User: The target is a gamma-glutamylcyclotransferase family protein from unclassified Planctomycetaceae.

Target sequence: MTDVESIFVYGSLRTGMPQHSLLAGARFLGETLTLAEFTLFDTGEWPAAITGGKTAITGEVYAVPKDRLVEIDRYERHPSFFRRTQVMLADRRSAWMWIYVAQIQPHWRSLDCGCWQMT

Starting antibody Fv, numbered sequentially along each chain: VH: DVQLVESGGGLVQPGGSRKLSCAASGFTFSDYDMHWVRQAPEMGLEWVAYIDNDGDVKYYGDTVKGRFTISRDNPKNTLFLQMTSLRSEDTAMYYCARTLDEYGGLADAFYYWGQGTSVTVSS VL: NIMLTQSPSSLAVSAGERVTMSCKSTQSLFFYLVGKSLLAWYQQKPGQSPKLLIYWASTRASGVPDRFTGSGSGTDFTLTINSVQPEDLAVYYCHQSLYFWTFGGGTKLEIK

Co-folded model of the target and the binder:
């Protein structure tokens, strides 16, 4: 009825993470995985998921109004740093995910578990 | 040297339309996001509009949303601002601006400014 | 929307004096992708386009004299001119780029 979109968040927007307040009032739709088609990097301060690879990424799904997408896009520097992309999740839902598209740095560590935690 | 030169200003009646241009030189225009910023007479600065390097993503300030359209012609190194339904409060000097990008485009400060073009909306 | 409040709105000082001016944000300007506060300071002399002085709260832009110093973090920021020169007559604006783009109302500096 309203313009509500599903988003998948795997980093600082997750429950208990520093930027979660951007999702204030959004309806939590559960924890799930992406399909196993990504690589997840730990940059030391934040995670970067890129396409290509064999990792399923652990994250959270929220229902948000369309104008919240624009706010998150700006915060993630869409489209030049993170690009909002429609993805299929392991539970067969579709959601928007912010995928890293800028230059990858040599010192970033890959996270084969698909899980990012703040250190 | 980076140069930004605005044109297309002038006198316009309320409810009228005006298209501003900004000619860019001294850098690869299609690699950079661009902005319009305005300043009413004897007033502060107000951000107006943003367009990304490909022209796919656009943002507008609340006071112009729905009335102004930012666009770009990358082959011609030109930025545009199409203004419609003009009001007296749109009277301002209009600047085009580019951010300073040292590491992946995350220094969002406006280092490069044009000289501005003046738009006056009067009955 | 993030609002910026500058104070004072105007001030007058003698050449050689130290000047400070304040910019306060309704929310933190810290940006995790760069580890900096996304606050900038601009100088606008009469009849001229704005000139960038400071970005990332405390980084001087190229060509800016070292008498201009930015400081602060989070929500409270300060521009300091250590020894004001006659050519510093201008309006000074702060600007945030964390969440869209907004400017403060400006601080007018006059030299006695």
């Amino acid at each position: 009825m309203t313009d509500v979109e599903s988003i998948f968040v795997y980093g600082s927007l997750r429950t208990g993470m520093p930027q979660h307040s951007l999702l204030a009032g959004a309806r939590f739709l559960g924890e799930t995985l992406t399909l196993a088609e990504f690589t997840l990097f730990d940059t030391g301060e934040w995670p970067a998921a890129i396409t290509g690879g064999k990792t399923a990424i652990t994250g959270e799904v929220y229902a948000v109004p369309k104008d919240r997408l624009v706010e998150i896009d700006r915060y993630e520097r869409h489209p030049s740093f993170f690009r909002r992309t429609q993805v299929m999740l392991a539970d067969r839902r579709s959601a928007w995910m912010w995928i890293y598209v800028a230059q990858i740095q040599p010192h970033w560590r890959s996270l084969d578990c698909g899980c990012w935690q703040m250190t | 040297d980076v140069q930004l030169v605005e044109s297309g200003g002038g006198l316009v009646q309320p409810g009228g339309s005006r298209k501003l241009s900004c000619a860019a030189s001294g850098f690869t225009f299609s690699d950079y996001d661009m902005h319009w910023v305005r300043q009413a007479p004897e007033m502060g600065l107000e951000w107006v509009a943003y367009i990304d390097n490909d022209g796919d993503v656009k943002y507008y300030g609340d006071t112009v949303k729905g009335r102004f359209t930012i666009s770009r012609d990358n082959p011609k190194n030109t930025l545009f601002l199409q203004m419609t339904s003009l009001r007296s409060e749109d009277t301002a000097m209009y600047y085009c601006a580019r951010t300073l990008d040292e590491y992946g485009g995350l220094a969002d400060a406006f280092y490069y400014w044009g000289q501005g073009t003046s738009v006056t909306v009067s009955s | 929307n993030i609002m910026l409040t500058q104070s004072p709105s105007s001030l007058a000082v003698s050449a050689g004096e130290r000047v400070t001016m304040s910019c306060k944000s309704t929310q933190s300007l810290f940006f995790y992708l760069v580890g900096k506060s996304l606050l900038a300071w601009y100088q606008q002399k009469p009849g001229q386009s704005p000139k960038l002085l400071i970005y990332w709260a405390s980084t001087r832009a190229s060509g800016v004299p070292d008498r201009f110093t930015g400081s602060g973090s989070g929500t409270d920021f300060t521009l300091t001119i250590n020894s004001v020169q006659p050519e510093d007559l201008a309006v000074y604006y702060c600007h945030q780029s964390l969440y869209f783009w907004t400017f403060g109302g400006g601080t007018k500096l006059e030299i006695k």

All structures and binding outcomes discussed here are computed rather than measured.

What happens with heavy-chain Tyr59 to Phe together with heavy-chain Leu106 to Trp?

Advisor: Predicted binding is much weaker. In the starting design, Tyr59 in CDR-H2 rests against the target's helical residues Val70 and Arg74, and Leu106 in CDR-H3 meets the target's Phe81. The variant cannot be placed reliably, so its contacts are unknown. Losing the hydroxyl or adding a bulky indole could be responsible, but the pair does not separate these effects.

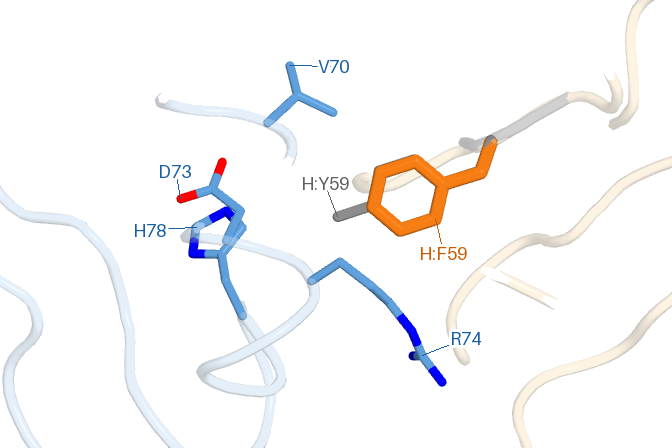
Heavy-chain Tyr59 to Phe, laid onto the earlier pose near target Val70 and Arg74, with the old side chain gray, the new one orange and target residues blue. Each close-up shows one of several predicted models, with close polar atoms joined by dashes; a bond that most other predictions lack is treated as absent in the text.

User: What about heavy-chain Tyr59 to Ser alone?

Advisor: This variant is expected to be a weaker binder than the parent sequence, which is still the starting design. No dependable pose emerges. Serine keeps a hydroxyl but is probably too short to cover Val70 and Arg74 as the ring does.

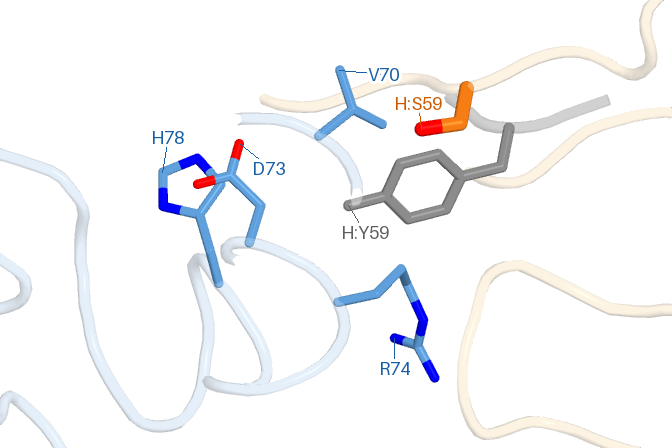
Heavy-chain Tyr59 to Ser, with target Val70, Asp73, Arg74 and His78.

User: How does light-chain Tyr32 to Met fare?

Advisor: It is expected to reduce affinity. This CDR-L1 tyrosine lies against the target's Trp46 and Tyr75 and hydrogen-bonds to Glu76. Methionine offers neither ring nor hydroxyl, but its placement is too uncertain to establish the cause.

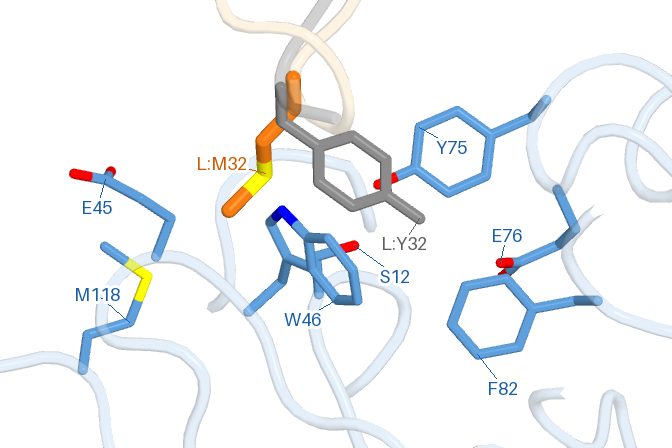
Light-chain Tyr32 to Met, among target residues including Trp46, Tyr75 and Glu76.

User: And light-chain Tyr32 to Gly?

Advisor: Predicted binding is about the same. Glycine gives up the tyrosine's contacts and only grazes the target's Glu45. Elsewhere, heavy-chain Val57 reaches the target's His78, while heavy-chain Tyr59 touches Asp73 and hydrogen-bonds to the His78 backbone. These gains may compensate, so ring loss alone cannot explain the methionine result. The parent sequence keeps Tyr32.

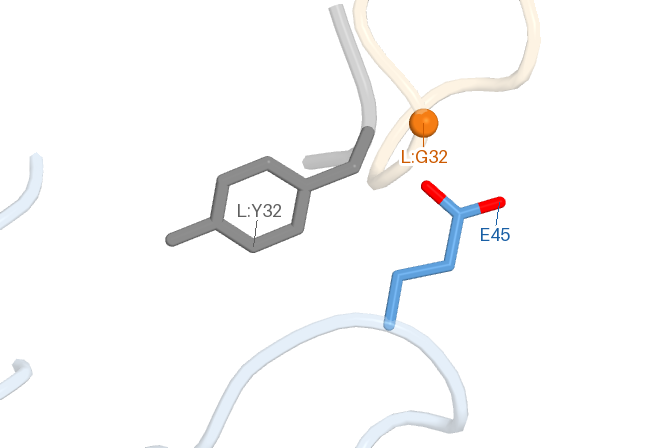
Light-chain Tyr32 to Gly beside target Glu45, with the old binder laid onto the new pose.

User: What does light-chain Phe31 to Tyr do?

Advisor: The substitution is expected to enhance affinity. Phe31, in CDR-L1, leans on the target's Arg77. Tyrosine preserves that contact, adds one with Tyr75 and hydrogen-bonds to the Tyr75 backbone. Heavy-chain Tyr103 also gains contact with the target's Ser80. The hydroxyl plausibly anchors a ring that already fits, and Tyr31 joins the parent sequence.

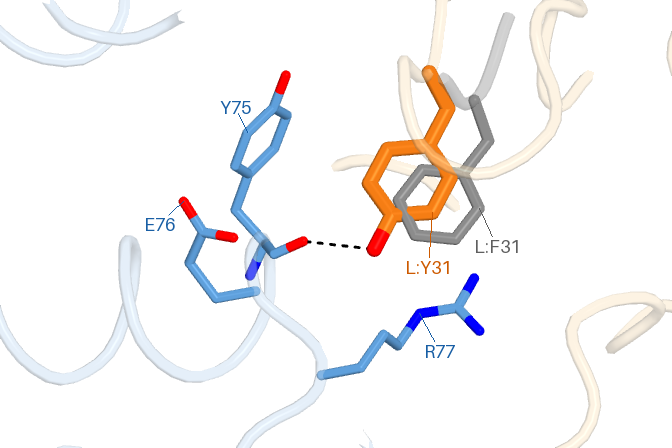
Light-chain Phe31 to Tyr, with target Tyr75, Glu76 and Arg77.

User: What is the effect of heavy-chain Tyr59 to Leu?

Advisor: Predicted binding is weaker than for the updated parent sequence. Leucine retains the target's Val70 but loses Arg74, and heavy-chain Tyr103 leaves Ser80. New contacts appear, from heavy-chain Leu106 to the target's Arg77, light-chain Gln27 to Ser21 and the light-chain Phe30 backbone to Gln19, but apparently do not compensate. Together with the serine result, this suggests that tyrosine's reach and flat face matter here.

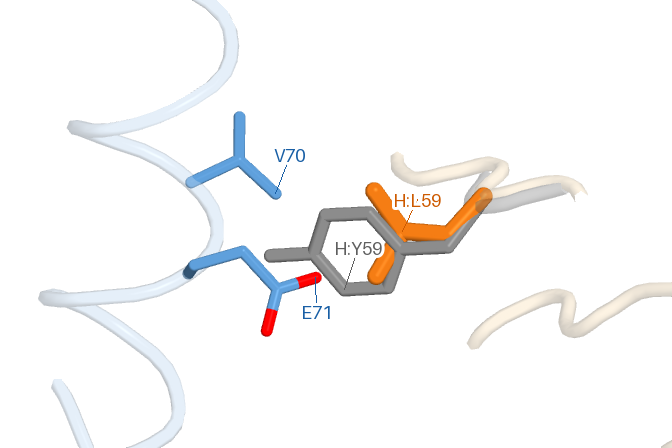
Heavy-chain Tyr59 to Leu near target Val70 and Glu71, with the old binder laid onto the new pose.

User: What about light-chain Leu33 to Tyr?

Advisor: This variant is expected to be a much stronger binder. Leu33, in CDR-L1, touches the target's Trp46 and Phe81. Tyrosine keeps both, extends to Tyr75, Glu76 and Phe82, and hydrogen-bonds to Glu76. An aromatic patch with a carboxylate beside it seems well suited to a ring tipped with a hydroxyl.

Neighboring light-chain Tyr32 gives up Tyr75 and its Glu76 bond while gaining the target's Pro18. Heavy-chain Val57 meets the target's Pro79, and the heavy-chain Gly104 backbone bonds to Ser80. Tyr33 is carried forward.

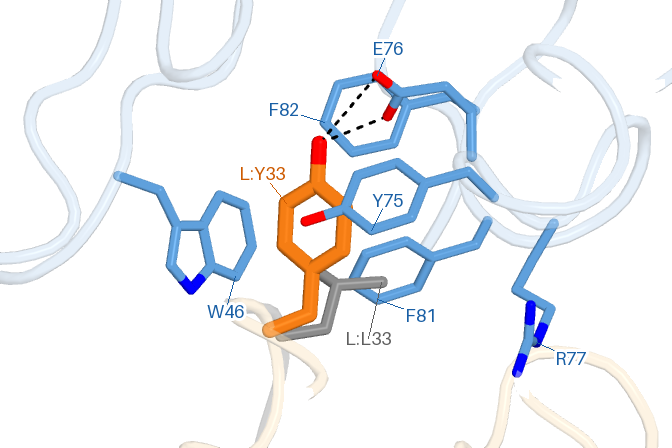
Light-chain Leu33 to Tyr, among target residues including Trp46, Tyr75, Glu76, Phe81 and Phe82.

User: How does heavy-chain Asp108 to Thr compare?

Advisor: Predicted affinity is essentially unchanged. Asp108, in CDR-H3, forms salt bridges with the target's Arg74 and Arg77, whereas neutral threonine merely brushes Arg77. Backbone hydrogen bonds from heavy-chain Gly104 to Ser80 and light-chain Ser97 to Arg74 also disappear. The contacts do not explain why these losses cost so little. Asp108 stays.

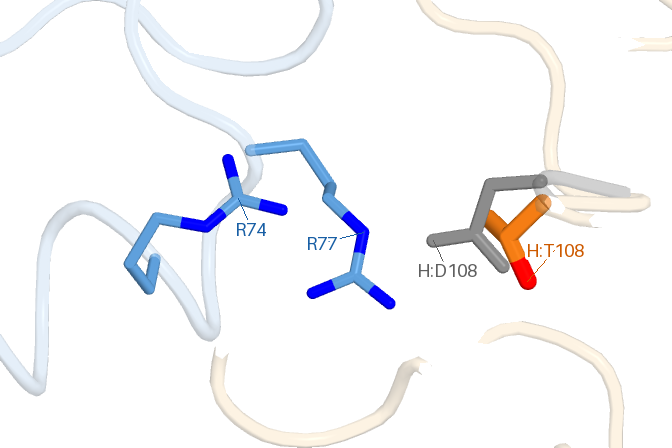
Heavy-chain Asp108 to Thr, with target Arg74 and Arg77.

User: And light-chain Ser97 to Ala?

Advisor: It is expected to bind about as well as the parent sequence, which keeps serine. This CDR-L3 residue hydrogen-bonds to the target's Arg74 and Arg77 through its backbone, and alanine does the same, so the hydroxyl looks dispensable. Heavy-chain Leu106 gains contact with Arg77, while heavy-chain Gly104 loses its bond to Ser80.

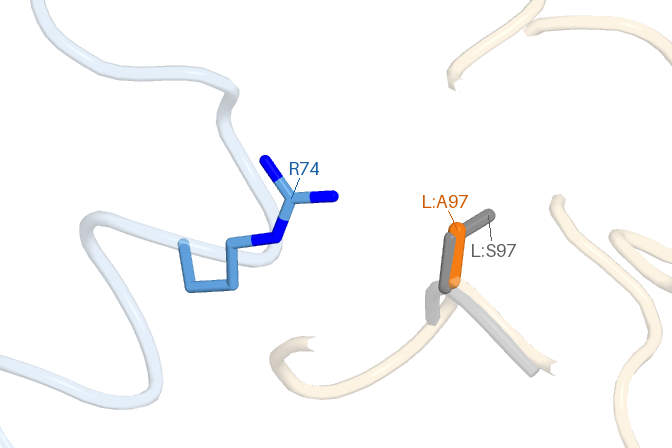
Light-chain Ser97 to Ala, beside target Arg74.

User: What happens with light-chain Tyr31 to Lys?

Advisor: The substitution is expected to reduce affinity sharply. Tyr31 lies against the target's Tyr75 and Arg77 and bonds to the Tyr75 backbone, while the lysine variant has no trustworthy pose. A likely explanation is that it removes the ring shared by phenylalanine and tyrosine and brings positive charge near the target's Arg74 and Arg77.

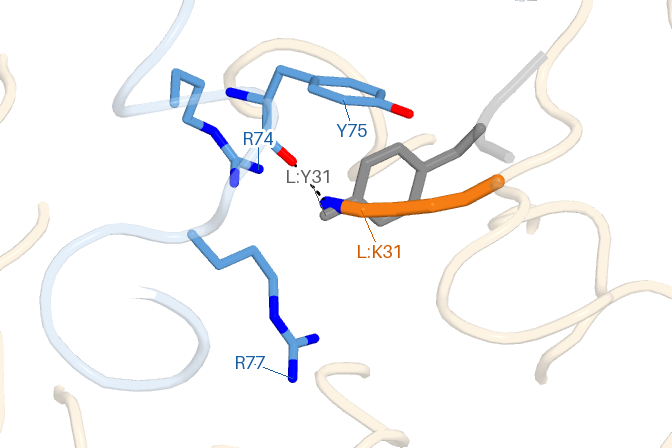
Light-chain Tyr31 to Lys, with target Arg74, Tyr75 and Arg77.

User: What does light-chain Tyr32 to Phe do?

Advisor: Predicted binding holds roughly steady. In the current parent sequence, Tyr32 sits among the target's Ser12, Pro18, Gln19, Glu45 and Trp46, hydrogen-bonding to the Glu45 backbone. Phenylalanine loses that bond but keeps those neighbors and adds Met118. The hydroxyl seems to contribute little overall, and the substitution is not adopted.

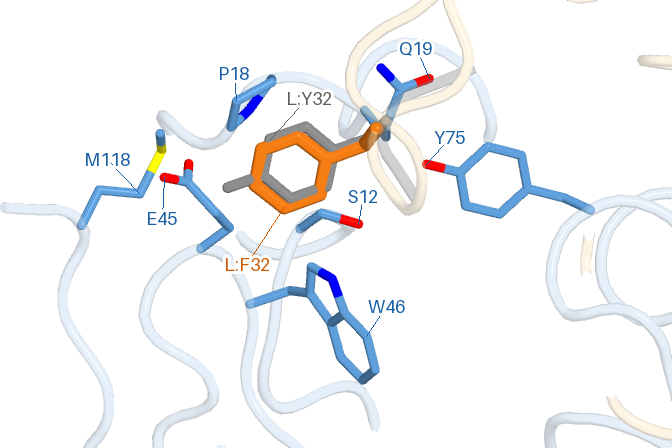
Light-chain Tyr32 to Phe, among target residues including Pro18, Glu45, Trp46 and Met118.

User: How about light-chain Tyr33 to Val?

Advisor: This variant is expected to be a far weaker binder, and its position on the target is unresolved. Short, branched valine probably cannot span the target's Trp46, Tyr75, Phe81 and Phe82, and its side chain cannot hydrogen-bond to Glu76. That reading also fits tyrosine's predicted advantage over leucine.

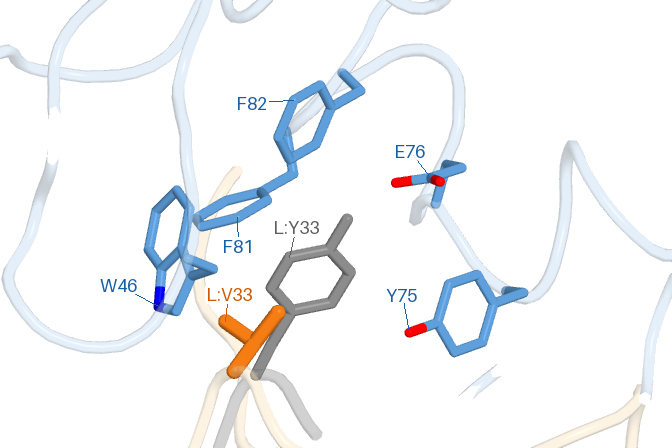
Light-chain Tyr33 to Val, with target Trp46, Tyr75, Glu76, Phe81 and Phe82.

User: What about heavy-chain Gly104 to Lys together with light-chain Tyr99 to Leu?

Advisor: Predicted binding is stronger. In CDR-H3, Gly104's backbone bond to the target's Ser80 gives way to glancing lysine contacts with Arg77, Phe81 and Ala102, while the adjacent heavy-chain Gly105 gains a backbone bond to Arg77. In CDR-L3, Leu99 nestles against the target's Leu22 and Tyr75, just as Tyr99 does. Leucine may suit that hydrophobic spot, or the heavy-chain loop may settle more favorably, but neither substitution can be credited alone. Both enter the parent sequence.

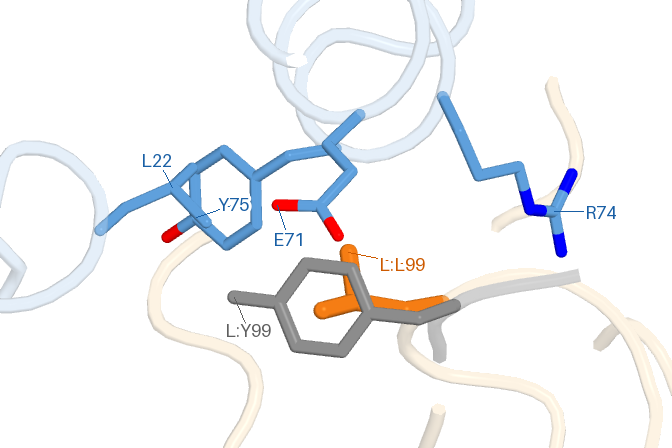
Light-chain Tyr99 to Leu, with target Leu22, Glu71, Arg74 and Tyr75.

User: And heavy-chain Asn53 to Leu?

Advisor: No appreciable change in affinity is expected. Either residue at this CDR-H2 position only skims the target's Ser80, so a hydrophobic side chain presumably has little to bury. Asn53 stays.

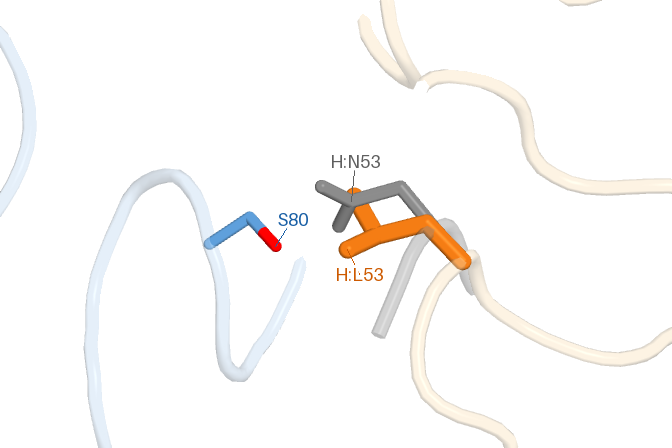
Heavy-chain Asn53 to Leu, beside target Ser80.

User: Which design comes out best, and what does this target want from a binder?

Advisor: The best design combines light-chain Phe31 to Tyr, Leu33 to Tyr and Tyr99 to Leu with heavy-chain Gly104 to Lys. It is expected to be a much stronger binder than the starting design, and its interface is modelled with confidence.

Final sequence: VH: DVQLVESGGGLVQPGGSRKLSCAASGFTFSDYDMHWVRQAPEMGLEWVAYIDNDGDVKYYGDTVKGRFTISRDNPKNTLFLQMTSLRSEDTAMYYCARTLDEYKGLADAFYYWGQGTSVTVSS VL: NIMLTQSPSSLAVSAGERVTMSCKSTQSLFYYYVGKSLLAWYQQKPGQSPKLLIYWASTRASGVPDRFTGSGSGTDFTLTINSVQPEDLAVYYCHQSLLFWTFGGGTKLEIK

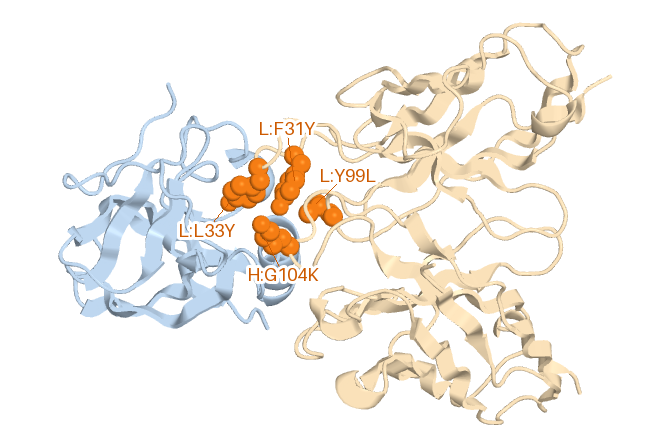
The whole final complex, with the target pale blue, the binder pale orange and side chains that differ from the start as orange spheres.

The predictions favor tyrosines around the target's stretch from Val70 to Phe82. Light-chain Tyr33 covers the aromatic patch and bonds to Glu76, light-chain Tyr31 meets Arg77 and the Tyr75 backbone, and heavy-chain Tyr59 spans Val70 and Arg74. Backbone groups in CDR-L3 and CDR-H3 add hydrogen bonds to the target's arginines. Light-chain Leu99 and heavy-chain Lys104 are supported only as a pair.

There is more latitude at light-chain 32, which accepts Phe and, in the starting design, Gly, though not Met. Light-chain Ala97, heavy-chain Leu53 and heavy-chain Thr108 are also tolerated. The predictions argue against small or aliphatic residues at light-chain 33 and heavy-chain 59, against pairing heavy-chain Phe59 with Trp106, and against lysine at light-chain 31, beside the target's arginines.